The target is a HicB family protein from Alphaproteobacteria, and the sequence used here may be just one domain of it. The site spans the edge of a beta sheet, a neighboring helix and the loops around them, mixing hydrophobic surface with acidic side chains.

Target sequence: MPLAYALIHEEDGVFGISFPDFPGCVSTGRTEEEVLRKGAEALAFHVAGMIEDGDPLPIARNLSELRADNSFSDDSAGAILALVPFDPPGRAVRLNISMDETLLEAVDRAASAAGQSRSAFLAEAVRRRLKDAA

The starting design is a 92-residue minibinder that meets this site with its first two helices: DIEKIKKILERLAKRNKELFSEFLKFLLFKAVKFASGKIAGYNLDNIVSSFPPELVKKNKEELKEIFEKIKKALEEKGIPTENFEKVVKEIL

Modelled complex:
Amino acid sequence: MPLAYALIHEEDGVFGISFPDFPGCVSTGRTEEEVLRKGAEALAFHVAGMIEDGDPLPIARNLSELRADNSFSDDSAGAILALVPFDPPGRAVRLNISMDETLLEAVDRAASAAGQSRSAFLAEAVRRRLKDAA
Amino acid sequence: DIEKIKKILERLAKRNKELFSEFLKFLLFKAVKFASGKIAGYNLDNIVSSFPPELVKKNKEELKEIFEKIKKALEEKGIPTENFEKVVKEIL
């Protein structure tokens, strides 16, 4: 399940959440728990909308990459940092990705040999990698 | 980029009215918290100028209320509001 970093700020008992890699994906809440939940819902909506419209999906950068970005350094000052998953449960979504041509050709050969579509092969490989990372 | 901002706003307004309201609440939150026009990688003036005309017509009173609150928050922090007011006047 892909994860995106979020920034949570607080002022006068109001929490705001934003996602550095997903501009415009924002929400508010009265507690940390509420703003995280609403932020996750907002992220799922934005991802689904981008896929539905055929827009390129942003790459959710790791923390090292984000910290190298000066705008993140400015935005993250005084913020709570959170990781938010953004795959909708039980729903297949269309996405756009970039991949090395030679690697993609190898993927297609392996998928064909296994009787799978490209999408099915990739999803299985990702699930396996995620289990290994846990 | 103004066209990316317009696309985001149109998607929110057409497909998720609750999240559109949350976006507006976040704009106010940013103005109060940071005394700045920056939100999620965009400047406040750029966001406001990117509101599509049909979206503005449909939500005119709500937008007026939010923009007035934002203006007051900027003034209380000593931030010049002339550019913000000009952009708001052009779209309302």

Every structure described here, and every effect on binding, is a computational prediction and not a measurement. All mutations are in the binder, and each design is made from the running best and compared with it.

What does Arg11Ile do to the starting design? It is predicted to weaken binding greatly. Arg11, in the binder's first helix, lies against the target's Phe45, Gly49 and Met50 and forms salt bridges with Asp53 and Asp55. Isoleucine is greasy but short and uncharged, and with it the binder has no reliable modelled placement.

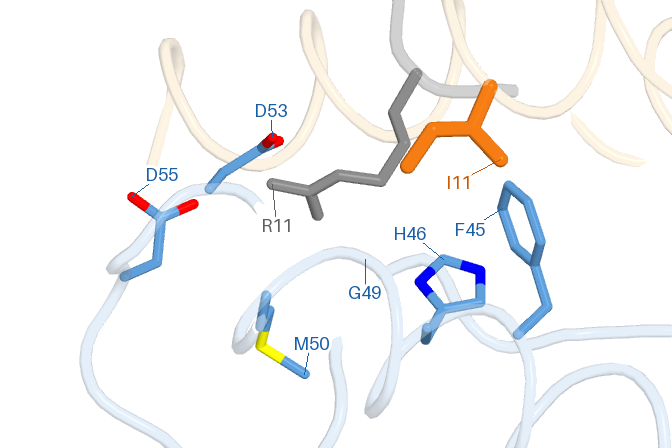
Arg11Ile laid onto the earlier design's pose near target Phe45, Asp53 and Asp55, with the old side chain gray, the new one orange and target residues blue. Only one of the repeated predictions is pictured each time, with dashes for its possible hydrogen bonds; the description keeps to bonds found in a majority of the models.

How does Leu12Lys + Arg15Ile fare? This design is expected to be a much weaker binder. Leu12 rests on the target's Phe45 and His46, while Arg15 touches Phe45 and pairs with Glu52 and Asp53. The mutations put a charge on a hydrophobic patch and remove one beside the acids. No convincing complex emerges, and either change could be responsible.

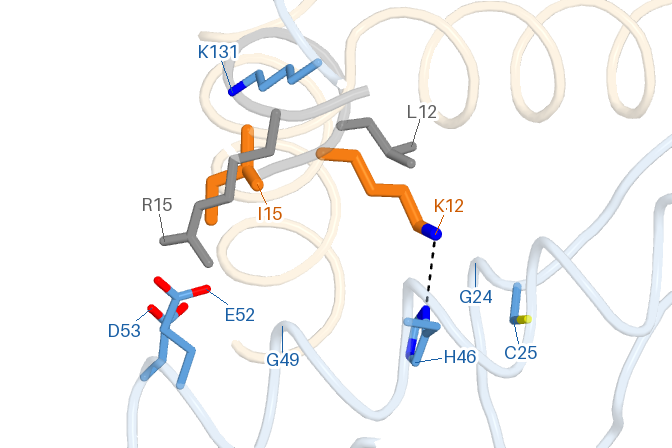
Leu12Lys + Arg15Ile, with target residues including His46, Glu52 and Asp53.

What about Phe34Asn, in the second helix? It is predicted to be neutral. Neither side chain makes lasting contact with the target here, which probably explains why a small amide can stand in for an aromatic ring. The starting design remains the running best.

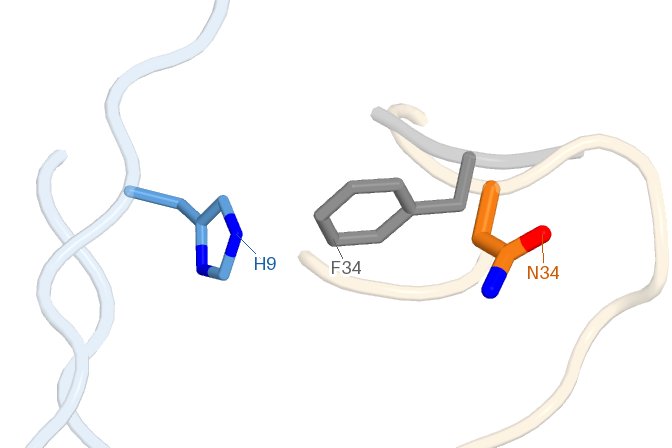
Phe34Asn, with the target's His9.

What happens with Arg15Phe? The mutation is predicted to be deleterious. The binder gives up this position's salt bridges to Glu52 and Asp53, and the new ring settles against the target's Ala114 and Gly115 instead of Phe45. Binder Arg11 also loses touch with Met50. The new packing apparently cannot repay the lost charge pairing.

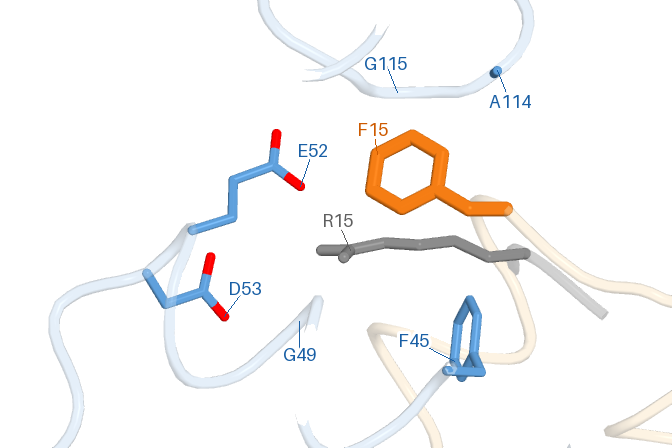
Arg15Phe, with target Phe45, Glu52, Asp53, Ala114 and Gly115.

How does the binder respond to Glu22Arg? Predicted binding weakens sharply. Glu22, in the second helix, hydrogen bonds to the target's Ser27 and Thr28 and forms a salt bridge with its Lys38. Arginine finds a new partner in the target's Glu41, but it drops those hydrogen bonds and brings a positive charge close to that lysine, a likely source of repulsion.

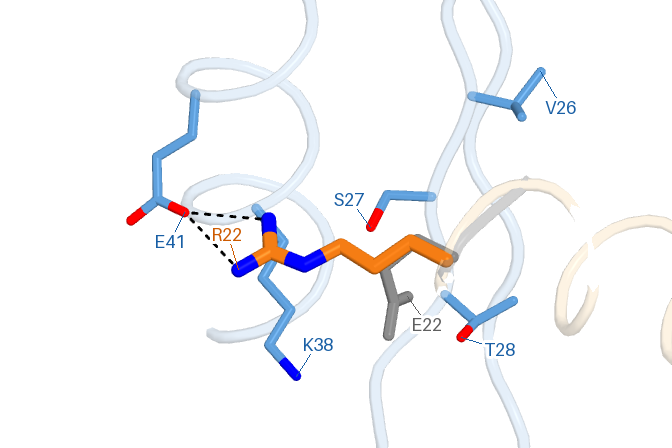
Glu22Arg, with target Ser27, Thr28, Lys38 and Glu41.

What does Arg11Asn bring? It is predicted to be strongly deleterious, again leaving the binder without a dependable pose. Asparagine is polar, but it has neither the length to lie along the target's helix nor the charge to pair with Asp53 and Asp55. Together with the isoleucine result, this suggests the position needs arginine's combination of reach and charge.

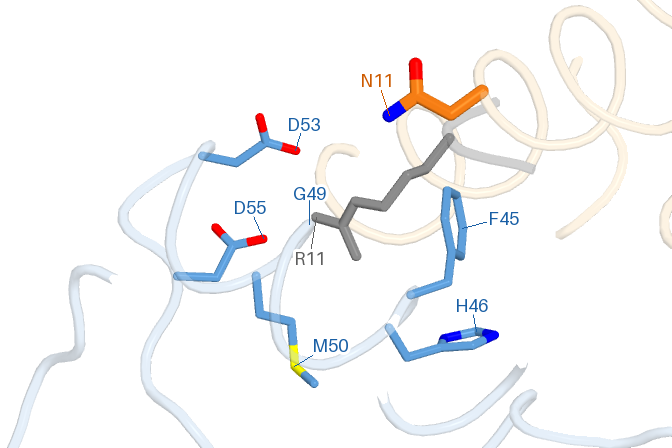
Arg11Asn laid onto the earlier design's pose, with target Phe45, Met50, Asp53 and Asp55.

Where does Phe23Met lead? It gives what is expected to be a far weaker binder. Phe23, in the second helix, covers the target's Gly24 and Val26, and with methionine the complex cannot be modelled with confidence. Glycine leaves the backbone exposed, and a flat, rigid ring may cover that surface better than a flexible chain does.

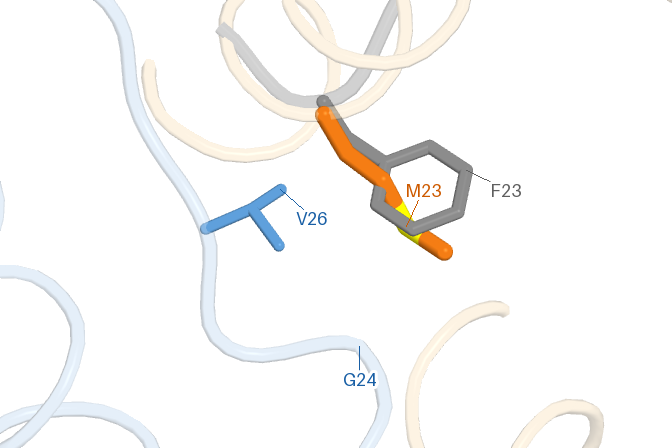
Phe23Met, with target Gly24 and Val26.

What is the effect of Ile8Val + Lys25Glu? The pair is predicted to strengthen binding. In the first helix, Val8 keeps isoleucine's contact with the target's Gly24 and adds His46, perhaps because the smaller side chain seats more snugly. Position 25, in the second helix, only grazes the target's Thr28 before and after. Neither mutation is tried alone, so the credit is shared, and both enter the running best.

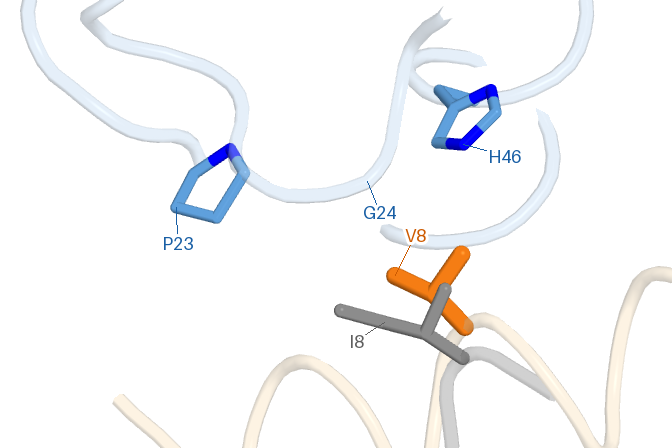
Ile8Val, with target Pro23, Gly24 and His46.

And Val8Phe? It is predicted to weaken binding considerably. The ring still touches the target's Gly24 and His46 and also reaches Cys25, while binder Ser36 loses a hydrogen bond to the target's Glu11. Extra contact need not mean a better fit: a spot that accepts valine and isoleucine may be too tight for phenylalanine.

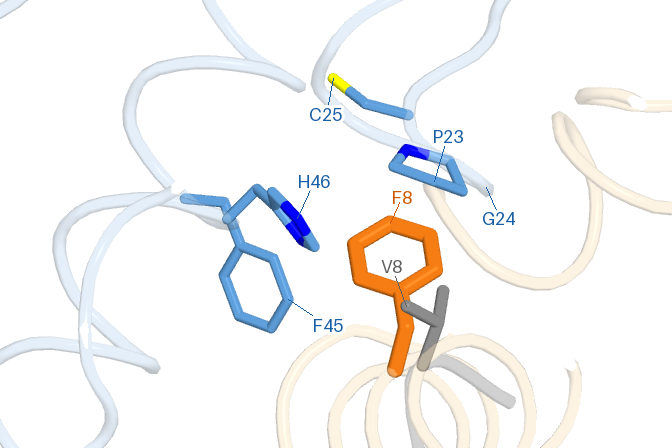
Val8Phe, with target Gly24, Cys25, Phe45 and His46.

What comes of Lys7Glu + Phe29Leu? This design is expected to be a much weaker binder. In the first helix, Lys7's salt bridge with the target's Asp55 becomes a meeting of negative charges. In the second, Phe29 spreads over the target's His9, Glu10, Glu11, Val14, Phe15 and Gly16, whereas leucine reaches only Glu11. Both changes look costly, but their effects cannot be separated.

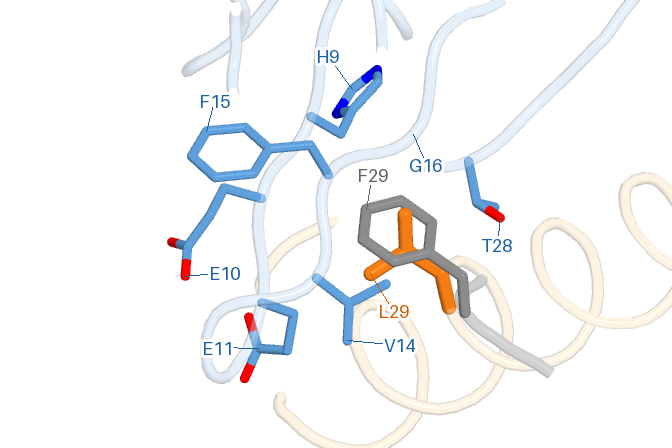
Phe29Leu, with target residues including His9, Glu11, Val14 and Gly16.

How does Arg15Ala + Lys38Pro compare? It is predicted to be deleterious. Ala15 still touches the target's Phe45 but cannot pair with Glu52 or Asp53. The binder's position 38, in a loop, merely brushes the target, at Glu11 before and Asp75 after. The missing salt bridges would fit the Arg15Phe result, though the proline may contribute too.

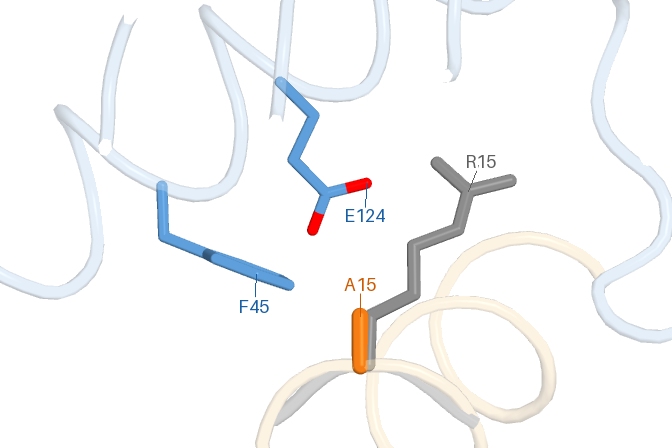
Arg15Ala, with the old binder laid onto the new pose and target Phe45 and Glu124 drawn.

What does Lys30Met do? It is predicted to be beneficial, and it joins the running best. Neither residue at this second-helix position holds a steady contact with the target in this comparison, so the effect looks indirect. Nearby, binder Val32 gains the target's Glu11, Phe34 gains His9, and the backbone of Ala40 hydrogen bonds to Asp75, although Phe26 loses Ile17 and Ser36 loses Glu11. Methionine may help this end of the helix settle against the target.

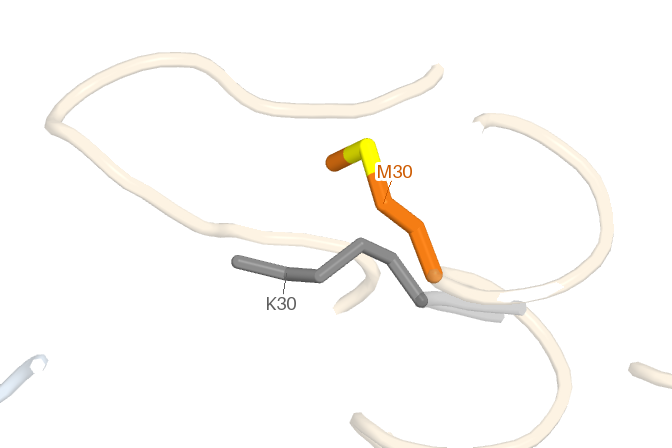
Lys30Met, with no target residue close enough to be drawn.

What about Phe29Met? The predicted effect is neutral, so the running best is unchanged. Methionine keeps the target's His9, Val14 and Gly16 but lets go of Glu10 and Phe15. Meanwhile, the hydrogen bonding to the target's Thr28 passes from binder Glu22 to Glu25, which also meets Val14. These gains and losses seem to cancel.

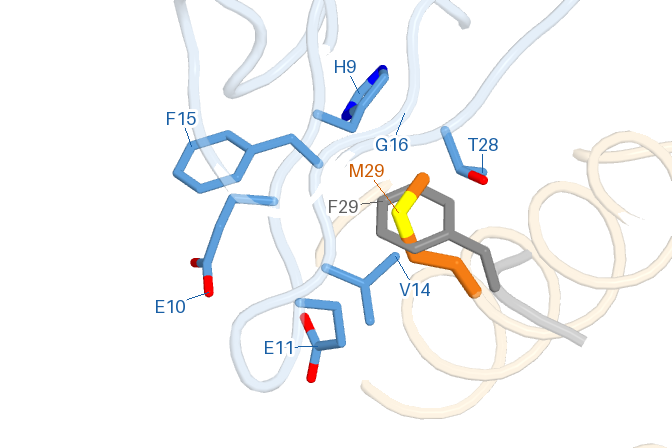
Phe29Met, with target residues including His9, Val14, Gly16 and Thr28.

How does Lys7Pro + Arg15Gln turn out? Binding is predicted to weaken markedly. Pro7 abandons the salt bridge to the target's Asp55, and Gln15 keeps Phe45 but loses the charge pairing with Glu52 and Asp53. The contacts just gained by binder Val32, Phe34 and Ala40 vanish as well. Proline could also distort the first helix, so lost charge may be only part of the cause.

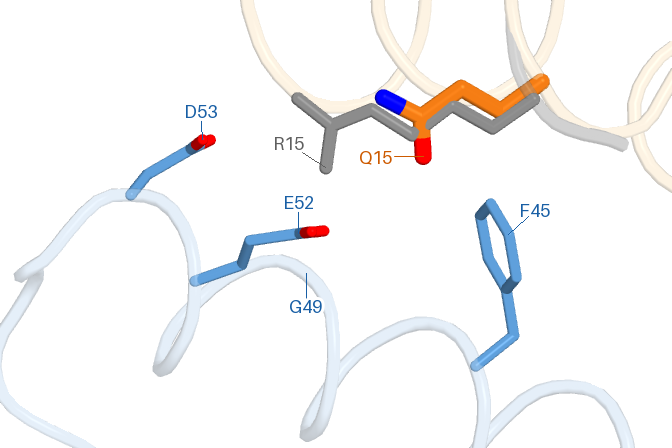
Arg15Gln, with target Phe45, Gly49, Glu52 and Asp53.

What happens with Phe29Met + Ala40Pro? This design is expected to be a stronger binder, and it becomes the running best. Met29 now covers the target's His9, Glu11, Val14, Phe15 and Gly16, and binder Glu25 again takes over Thr28. Because Phe29Met alone is predicted to be neutral, the gain points to Ala40Pro, by itself or in combination. The contacts do not explain it, since Pro40 loses the backbone hydrogen bond to the target's Asp75 and gains nothing steady. Proline may instead stiffen the binder's loop in a useful shape.

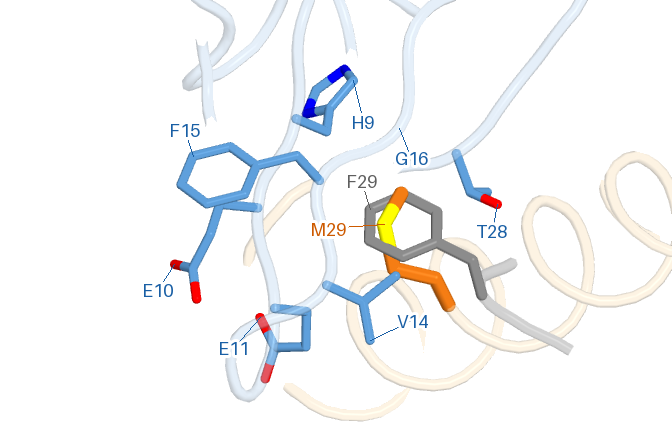
Phe29Met, with target His9, Glu11, Val14, Phe15, Gly16 and Thr28.

Where does Leu12Gln + Phe23Lys leave the binder? It is predicted to be strongly deleterious. Gln12 leaves the target's Phe45 and hardly reaches Glu52, while Lys23 keeps Val26 and trades packing on Gly24 for a hydrogen bond to its backbone. The binder shifts, losing the contacts of Asp1 and Ile5 with the target's Pro23 and of Lys7 with Asp55. Polar side chains seem poorly suited to this hydrophobic center, though neither mutation is isolated.

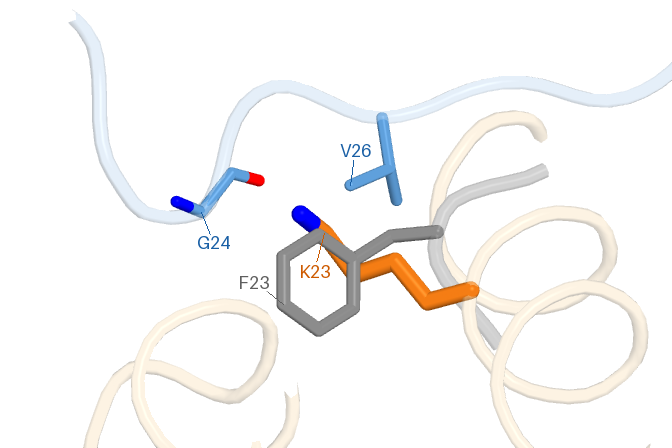
Phe23Lys, with target Gly24 and Val26.

What is the result of Asp1Glu + Ile39Phe? The pair is predicted to weaken binding substantially. Glu1, at the binder's tip, stays on the target's Pro23, and Phe39, in the loop, keeps Asp75 and adds His9. Further off, binder Glu22 swaps its hydrogen bond with Ser27 for bonds to Thr28, and Glu25 loses Val14. These modest changes do not clearly account for so large a drop.

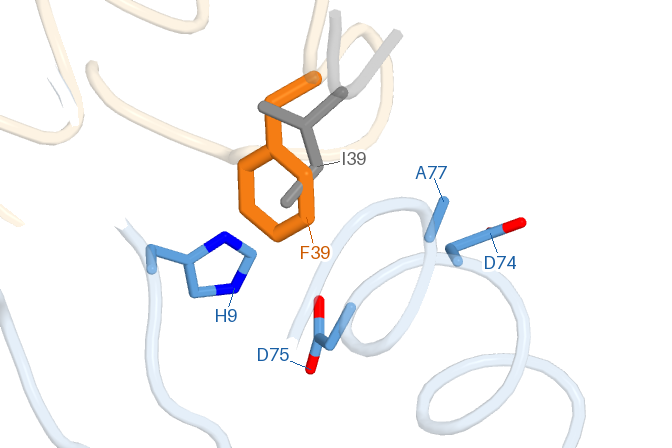
Ile39Phe, with target His9, Asp74, Asp75 and Ala77.

How about Lys30 in place of methionine together with a third-helix change, Met30Lys + Val48Leu? This design is expected to be a far weaker binder. Met30 by now touches the target's His9, and lysine keeps that contact while adding a salt bridge to Asp75, but binder Glu25 loses its hold on Val14 and its hydrogen bond to Thr28. The outcome agrees with the earlier preference for methionine, new salt bridge notwithstanding. Position 48 has no lasting target contact either way, though leucine could disturb the binder's own packing.

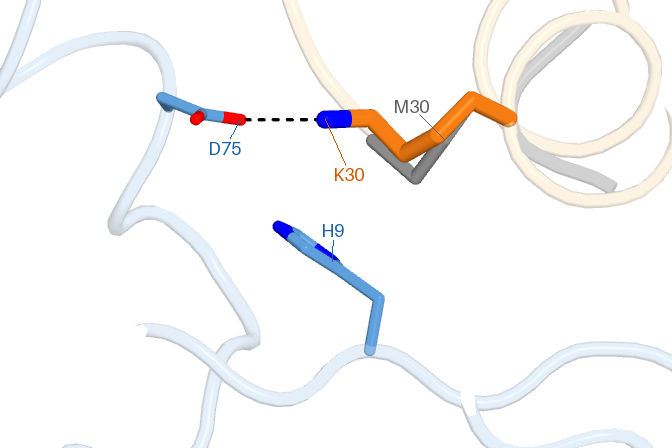
Met30Lys, with target His9 and Asp75.

What does Asp1Glu + Leu19Ile do? It is predicted to be highly deleterious. Leu19, in the second helix, sits on the target's Ala42 and Phe45, while isoleucine, which branches closer to the backbone, keeps only Phe45. Glu1 comes away from the target's Pro23, and binder Ile39 from Asp75. Shape at position 19 may matter, but Asp1Glu also appears in another design with much weaker predicted binding and cannot be ruled out.

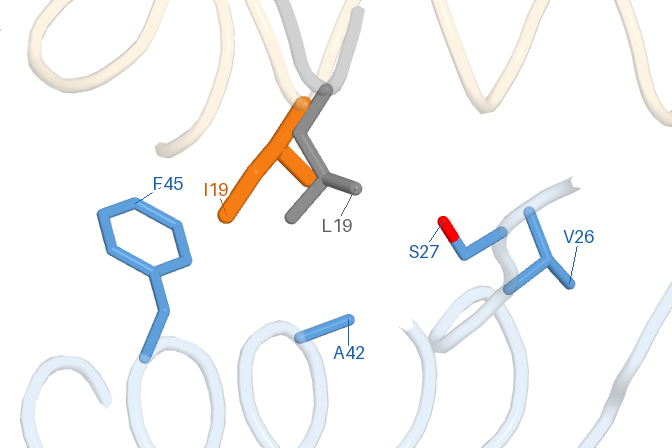
Leu19Ile, with target Val26, Ser27, Ala42 and Phe45.

The overall best design carries Ile8Val + Lys25Glu + Phe29Met + Lys30Met + Ala40Pro. It has a confidently modelled interface and is expected to be a much stronger binder than the starting design.

Final sequence: DIEKIKKVLERLAKRNKELFSEFLEFLLMMAVKFASGKIPGYNLDNIVSSFPPELVKKNKEELKEIFEKIKKALEEKGIPTENFEKVVKEIL

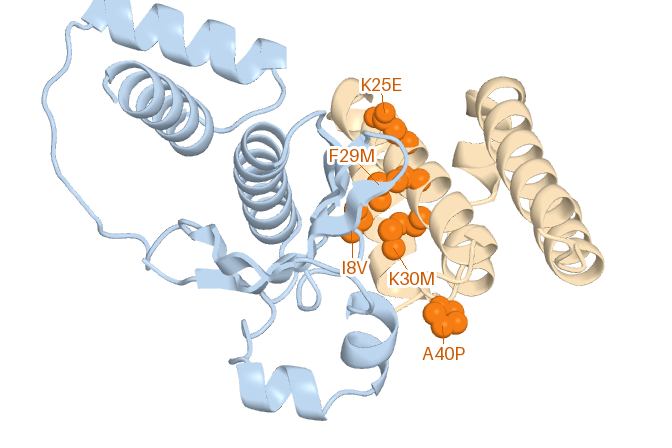
The whole final complex, with the target pale blue, the binder pale orange and side chains that differ from the start as orange spheres.

For this target, the predictions favor a hydrophobic center flanked by matched charges. The binder's first helix should offer long, positive side chains to the target's Glu52, Asp53 and Asp55. The evidence is clearest for Arg11 and Arg15, which also lie against Phe45, with Lys7 in support. In the second helix, Glu22 suits the target's Ser27 and Lys38.

In the center, the predictions favor an aromatic ring at binder position 23 over the target's Gly24 and Val26, a compact valine at 8 and, less certainly, leucines at 12 and 19 around Phe45. Binder Phe26 lies across the target's sheet but is never varied. Further along, position 29 takes phenylalanine or methionine, methionine is preferred to lysine at 30, and proline suits the loop at 40, at least alongside Met29.

The changes to avoid are removing the arginines, placing like charges together, crowding position 8 and putting polar side chains in the center. An added contact or salt bridge is not enough by itself to improve predicted binding.